# Substitutions in a nanobody directed at hematopoietic prostaglandin D synthase

A tryptophan on a short loop between helices is the most distinctive residue of the site considered here, on the GST C-terminal domain of rat hematopoietic prostaglandin D synthase. The helix preceding it carries a row of aspartates, and the other helices of the site mix aliphatic, aromatic and polar side chains.

Target sequence: TELEQCQVDAVVDTLDDFMSLFPWAEENQDLKERTFNDLLTRQAPHLLKDLDTYLGDKEWFIGNYVTWADFYWDICSTTLLVLKPDLLGIYPRLVSLRNKVQAIPAISAWILKRPQTKL

The binder is a nanobody of 126 residues, with this starting sequence: QVQLQESGGGLVQPGSSLRLSCAASGFRHGIPSMHWVRQAPGKGPEWVSIINSKGDITNYATSVKGRFSISRDNPSKTLYLQMNSLRPEDSAVYYCARKRNIFGPGGIIGHEIAYRGQGTQVTVSS

Backbone model:
């Protein structure tokens, strides 16, 4: 529905907004590390609490089926866990959502194509 | 369609202040996180600052931290860059921009500029 599409867009925009704060191309390594640490330790908990509250006891963020919001959560959280592996330690529902998304056959096949970093 | 229009540039002396504006329209769900970037002649684009959609998280490049302040007024759909203590090296065309996250199977792998305006020229000269 239009309401469900707006809800999907809102979750996606919230995630995208947060991920845009990371200075991936910053040349000053000290500033980059301090910014990453602040985002991961001080700011990410607020986002995660909001997402966990919004998910609640639901299987998916919106509706009764997987949407782009759930997939984008998996993409963003994959990057965040590389940066801080214990980030989701107190959010088992958000971890469970990741597992469900990754178990979808088309997505599971796509994840197996993860690039190997070689020259 | 998303439209961004920068204004407020000009020719000023070192030590002066300028306030740049960016009028934004066409976003479906309000204005998201936005950046200021600048480009001097013969140089590649340089990131300057970011502000999140709510306006409560900001960050700055080292070269401008403490001198520049980013803000936004969501009801008027306008972003601002307050530039104080301007130096000749701040001379550039300044753009407000929206970046898009690039992703692959392993997560986010980078950013690219999705939208920007035509820019506003800032020249700091004696």
């Amino acid at each position: 529905t239009e309401l469900e599409q707006c809800q999907v867009d809102a979750v996606v925009d919230t995630l995208d907004d947060f991920m845009s704060l990371f200075p991936w191309a910053e040349e000053n390594q000290d500033l980059k590390e301090r910014t990453f640490n602040d985002l991961l330790t001080r700011q990410a908990p607020h986002l995660l609490k909001d997402l966990d509250t919004y998910l609640g006891d639901k299987e998916w963020f919106i509706g009764n089926y997987v949407t782009w919001a759930d997939f984008y959560w998996d993409i963003c959280s994959t990057t965040l866990l590389v940066l801080k592996p214990d980030l989701l330690g107190i959010y088992p529902r958000l971890v469970s959502l990741r597992n469900k998304v990754q178990a979808i056959p088309a997505i599971s096949a796509w994840i197996l194509k993860r690039p190997q970093t070689k020259l | 369609q998303v439209q961004l229009q920068e204004s407020g540039g000009g020719l000023v002396q070192p030590g002066s202040s300028l306030r740049l504006s960016c009028a934004a329209s066409g976003f479906r769900h309000g204005i998201p996180s936005m950046h200021w970037v600048r480009q001097a002649p013969g140089k590649g684009p340089e990131w300057v600052s970011i502000i999140n959609s709510k306006g409560d998280i900001t960050n700055y490049a080292t070269s401008v931290k403490g001198r520049f302040s980013i803000s936004r007024d969501n009801p008027s759909k306008t972003l601002y860059l307050q530039m104080n203590s301007l130096r000749p090296e701040d001379s550039a065309v300044y753009y407000c921009a929206r970046k898009r996250n690039i992703f692959g199977p392993g997560g986010i792998i980078g950013h690219e500029i999705a939208y920007r305006g035509q820019g506003t020229q800032v020249t700091v000269s004696s």

Residues are numbered sequentially along each chain, without an antibody numbering scheme, which makes the target's loop tryptophan W24. Every structure here is computed, and every effect on binding comes from a calculated interface score rather than an experiment. Each design is made from the best one so far, the incumbent, and compared with it. Substitutions are always in the binder.

## 1. H29R

H29R lies in CDR1. The starting nanobody has no reliable pose, so no contacts can be assigned to the histidine. The substitution is slightly favored by the calculation and gives the new incumbent. R29 rests against target A10 and forms a salt bridge with target D13, a charge pair that may help settle this sequence on the acidic helix.

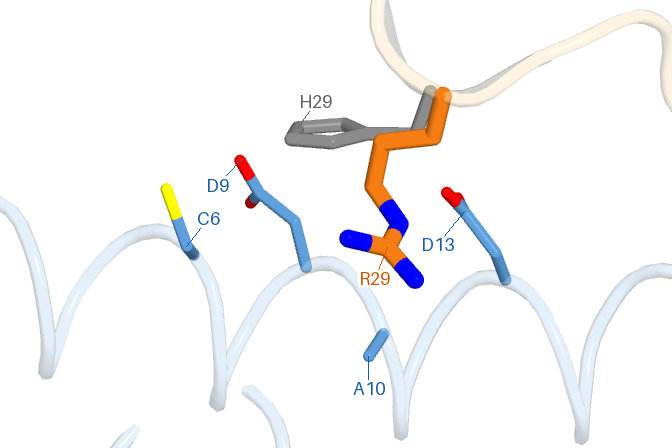
H29R beside target C6, D9, A10 and D13, with the old side chain in gray, the new one in orange and target residues in blue. Here and below, any dashes link polar atoms that lie close in one sampled model; the text counts only contacts that most of the models share.

## 2. P32Y and I57D

P32Y replaces a CDR1 proline that grazes target D17, and I57D a CDR2 isoleucine packed against target L21 and Q43. The pair is predicted to weaken binding greatly and is discarded. No dependable pose remains. A carboxylate is a poor partner for leucine, and tyrosine could reshape CDR1, but the two effects cannot be separated.

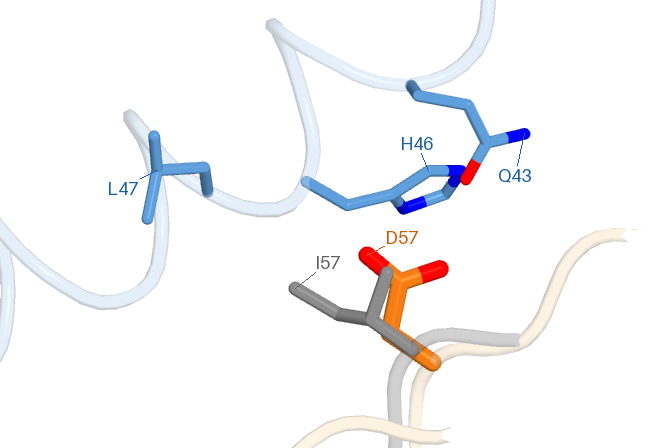
I57D with target Q43, H46 and L47, the old binder superposed on the new pose.

## 3. N101L

N101L changes a CDR3 asparagine that hydrogen-bonds to target D16 and lies against target M19. By the model, this design is less likely to bind, and the incumbent stands. The nanobody can no longer be placed with confidence. Leucine is similar in size but lacks the amide, which suggests that this incumbent depends on the hydrogen bond.

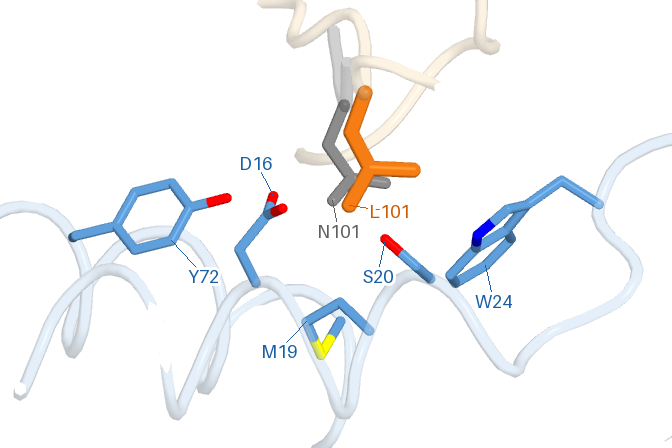
N101L among target D16, M19, S20, W24 and Y72.

## 4. I108L

I108L alters a CDR3 residue that contacts target M19, W24, I75 and T79, with a backbone hydrogen bond to T79. The design is inferior by the score and is dropped. Its pose is uncertain. Because the two side chains are isomers, the position probably responds to shape as well as hydrophobicity, with isoleucine's β-branch fitting the patch or steadying the loop.

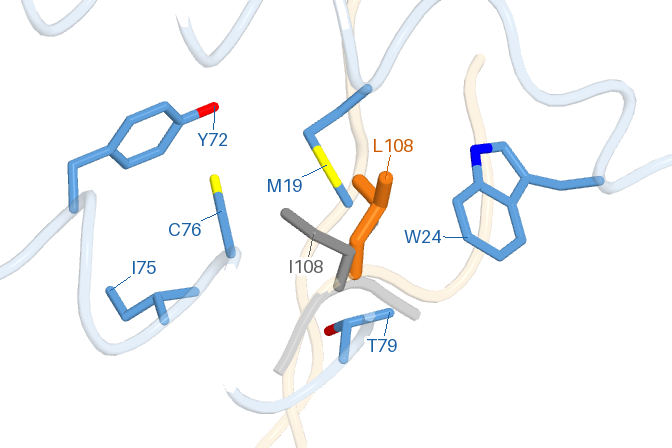
I108L with target M19, W24, Y72, I75, C76 and T79.

## 5. S33A, K99Y and P105D

S33A removes a CDR1 hydroxyl from a residue that bonds to target D17 through both side chain and backbone. In CDR3, K99Y replaces a lysine that brushes target S20, and P105D a proline lying on target W110, I111 and R114. The calculation disfavors the set, and none is kept. No clear pose emerges. The lost hydroxyl, the added ring or the new charge could each be responsible.

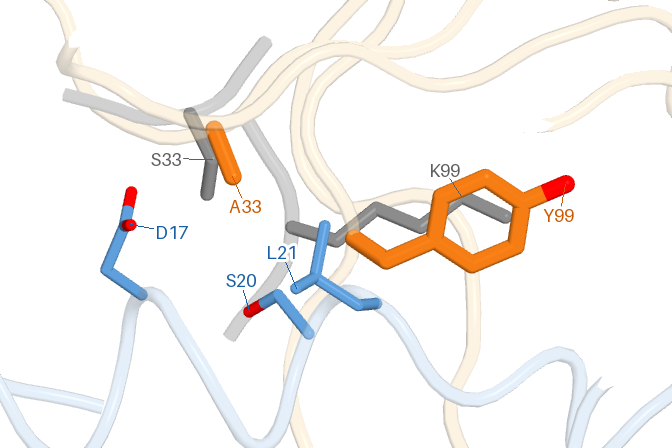
S33A and K99Y near target D17, S20 and L21.

## 6. N59Y, G106N and G107D

N59Y replaces a CDR2 asparagine hydrogen-bonded to target T35. G106N and G107D add side chains to CDR3 glycines that only skim the surface around target T78 and T79. Together they are predicted to strengthen binding slightly, and all three are carried forward.

Y59 packs against target T35, D38 and L39 and hydrogen-bonds to D38. Binder D107 rests on target T79, while N106 scarcely reaches target T78. Binder W47 gains contact with target L31, and binder F103 exchanges target W68 and W110 for Y72. Tyrosine plausibly helps by covering more of the helix while still offering a polar group, although this design does not isolate it.

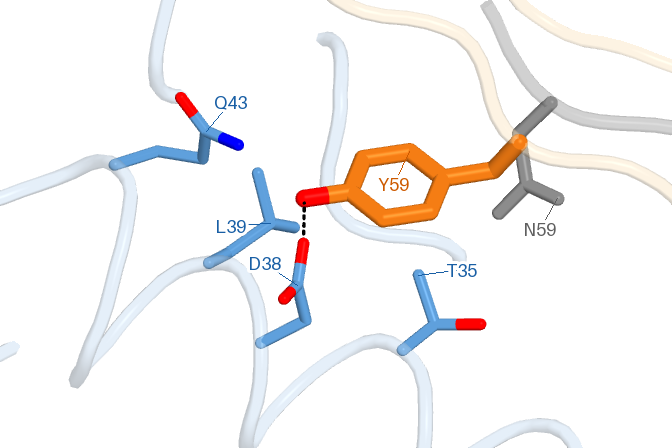
N59Y with target T35, D38, L39 and Q43.

## 7. N101P, P105D and I108D

All three substitutions fall in CDR3. N101 engages target D16 and M19, P105 now has no stable partner, and I108 contacts target M19, W24 and T79. The combination is predicted to impair binding and is set aside. In a shifted pose, P101 lies against target M19 and W24, and neither aspartate finds a steady contact. A charge at 108 seems ill suited to that nonpolar patch, though the other changes may contribute.

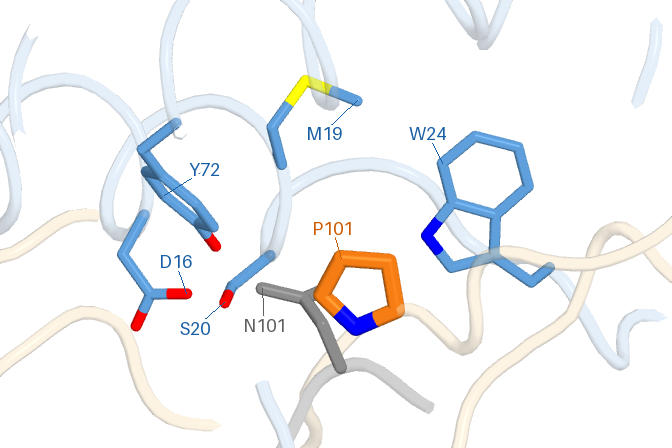
N101P beside target D16, M19, S20, W24 and Y72.

## 8. R29H and S53N

R29H restores the original histidine, removing an arginine that packs against target D9 and A10 and pairs with D13. S53N changes a CDR2 serine hydrogen-bonded to target D17. The design is superior by the score and becomes the incumbent.

H29 makes only marginal contact with target D9 and D13, while N53 packs against target D17 and bonds to it through the backbone. The salt bridge is evidently dispensable in this background. A closer fit at D17 may account for the gain, but neither substitution is tested alone here.

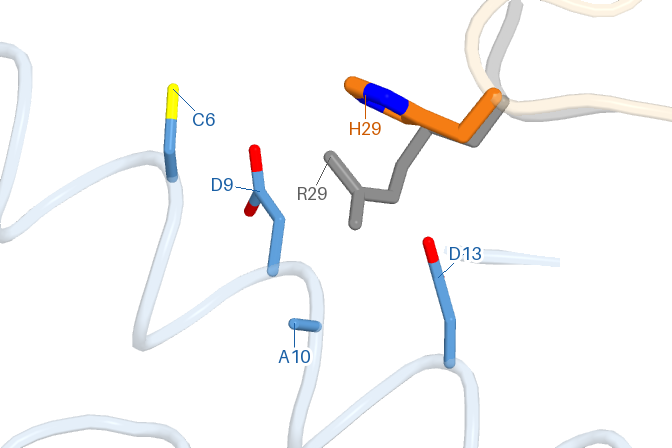
R29H near target C6, D9, A10 and D13.

## 9. R98T, N101I and I108N

In CDR3, R98T removes a salt bridge with target D16, and N101I removes hydrogen bonds to the side chain and backbone of that same aspartate. I108N places an amide where isoleucine meets target M19 and W24. The calculation strongly disfavors this design, leaving the incumbent unchanged. No trustworthy pose is found, probably because polar and nonpolar anchors are disturbed together.

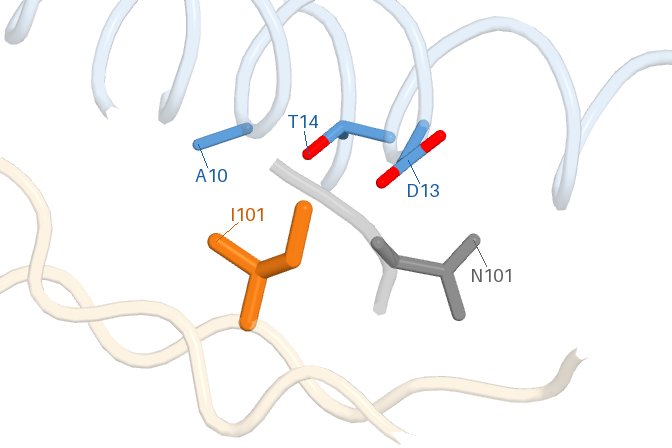
N101I with target A10, D13 and T14, the old binder overlaid on the new pose.

## 10. Y59N and F103I

Y59N takes away the ring lying along target T35, D38 and L39, and F103I takes away the CDR3 ring against target Y72 and I75. The result is much less likely to bind, by the model, and is not retained. Its placement is unresolved. The smaller side chains presumably cover these patches less well, although the share of each is unknown.

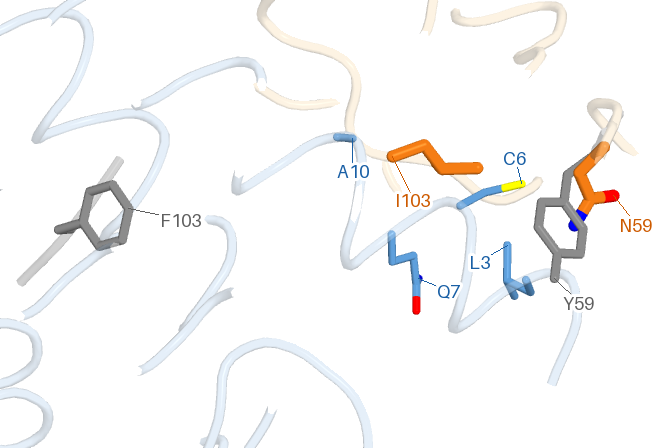
F103I and Y59N with target L3, C6, Q7 and A10, the old binder superposed on the new pose.

## 11. N101L

N101L is now made in an incumbent whose asparagine bonds to the side chain and backbone of target D16 and touches M19 and S20. It is predicted to improve binding and is adopted.

L101 packs against target M19. Binder T62 gains a hydrogen bond to target R34, and binder H111 gains contacts with target P23 and the A25 backbone, while S33 loses its side-chain bond to target D17. The same substitution is disfavored in design 3. A reasonable inference is that the intervening changes at 53, 59, 106 and 107 hold the pose well enough for nonpolar packing to replace a polar anchor.

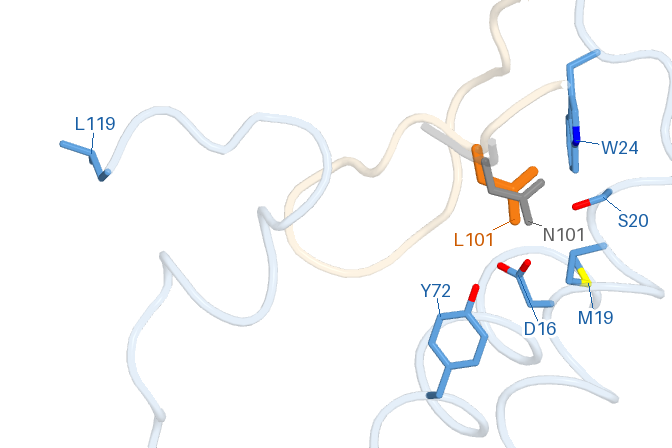
N101L with target D16, M19, S20, W24, Y72 and L119.

## 12. H111Q

H111Q changes a CDR3 histidine that lies along target P23, W24 and A25 and bonds to the A25 backbone. Predicted binding is essentially unchanged, so the incumbent keeps its histidine. Q111 still packs against target P23 and W24 and bonds to the backbone of F22 and W24. This loop seems to accept either polar side chain, since both reach its main chain.

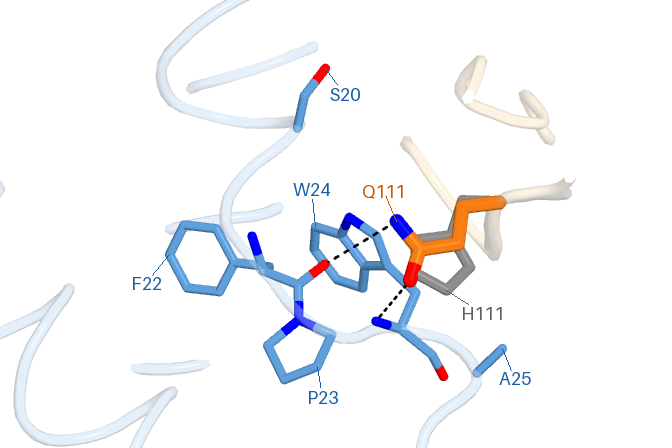
H111Q alongside target S20, F22, P23, W24 and A25.

## 13. N106Y

N106Y enlarges a CDR3 residue in glancing contact with target I75 and T78. It is predicted to weaken binding and is rejected. The tyrosine hydrogen-bonds to target D74 and packs against D74, I75, T78, W110 and R114. However, binder W47, T62 and I108 lose contacts with target L31, R34 and T79, respectively. Accommodating the ring may cost more across the interface than it gains locally.

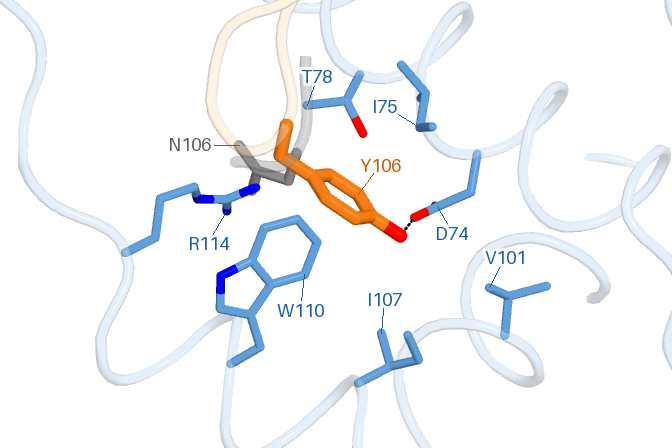
N106Y among target D74, I75, T78, W110 and R114.

## 14. P105I

P105I replaces a CDR3 proline with no persistent target contact. The design is far inferior by the score, and proline stays. I105 reaches target L112, but binder T62 and H111 lose their hydrogen bonds to target R34 and A25, and I108 no longer packs against target T79. These contacts hardly explain so large an effect; proline may be restraining the shape of the loop.

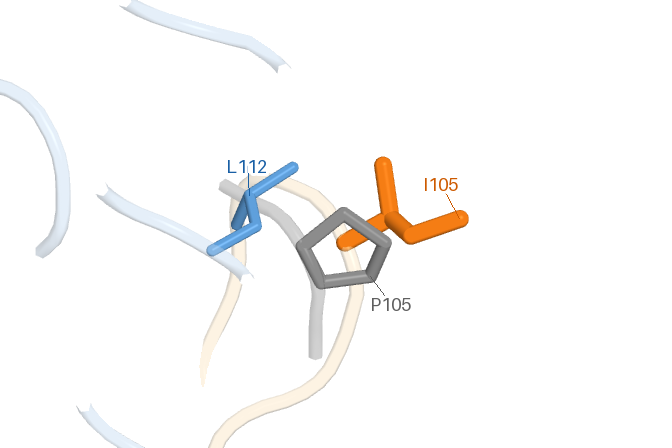
P105I next to target L112.

## 15. N52K

N52K alters a CDR2 asparagine resting on target L21. Binding is predicted to be severely impaired, and the incumbent is retained. The model offers no convincing pose. A long, charged side chain probably fits poorly against this leucine, despite the acidic residues nearby.

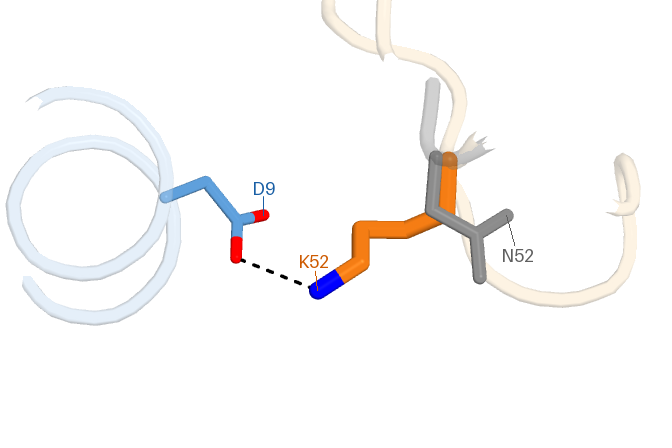
N52K with target D9, the old binder overlaid on the new pose.

## 16. H29K and N106T

H29K and N106T change two lightly engaged residues, the first near target D9 and D13 and the second near target I75 and T78. The pair is strongly disfavored by the calculation and is not carried forward. The pose becomes indeterminate, which the faint original contacts do not explain. Threonine's β-branch might strain CDR3, but an effect of the lysine cannot be excluded.

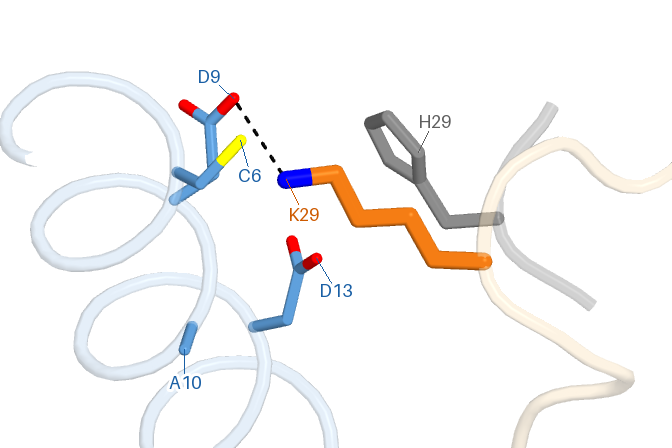
H29K beside target C6, D9, A10 and D13.

## 17. G110I

G110I adds a branched side chain to a CDR3 glycine that just reaches target W24. By the model, the design is far less likely to bind, and glycine is kept. The pose shifts, leaving I110 in slight contact with target Q116, and binder I108 comes away from target M19 and W24. Glycine probably provides the room or backbone geometry that lets I108 seat.

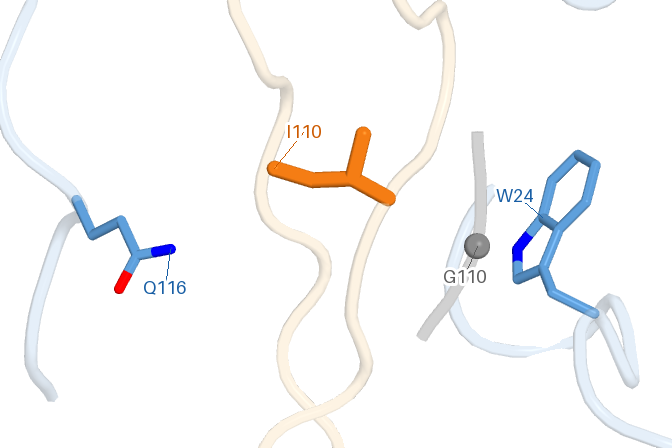
G110I with target W24 and Q116.

## The resulting interface

The best design overall is design 11, which is far superior to the start by the score, although its predicted interface is only moderately confident. It carries S53N, N59Y, N101L, G106N and G107D, with position 29 back at histidine.

Final sequence: QVQLQESGGGLVQPGSSLRLSCAASGFRHGIPSMHWVRQAPGKGPEWVSIINNKGDITYYATSVKGRFSISRDNPSKTLYLQMNSLRPEDSAVYYCARKRLIFGPNDIIGHEIAYRGQGTQVTVSS

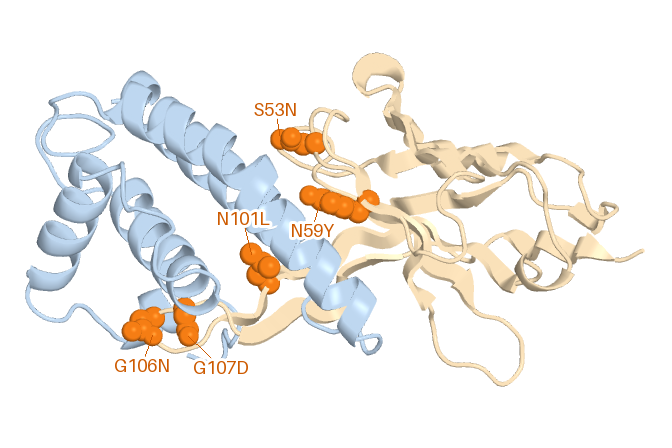
The whole final complex, with the target in pale blue, the binder in pale orange and side chains that differ from the start as orange spheres.

The predictions favor a nonpolar CDR3 center, with L101 on target M19, F103 on target Y72 and I75, and I108 on target M19, W24 and T79. Isoleucine is preferred even to leucine at 108, while leucine at 101 is favored only after other parts of the interface have changed. A second patch pairs binder I50, N52 and I57 with target L21, the aromatic Y59 with target T35, D38 and L39, and framework W47 with target L31.

The modelled polar contacts call for a positive R98 opposite target D16, backbone hydrogen bonds from S33 and N53 to target D17, and a hydroxyl at T62 for target R34. Histidine or glutamine at 111 can meet the backbone of the target's tryptophan loop.

The calculations argue against lysine at 52, tyrosine at 106, and isoleucine in place of P105 or G110, two residues that seem to matter for loop shape despite making little contact. Less certainly, because the evidence comes from combined substitutions, they also argue against aspartate at 57 or 108 and against removing the rings at 59 and 103. Overall, they favor side chains that fit their own patch while leaving the rest of the interface seated.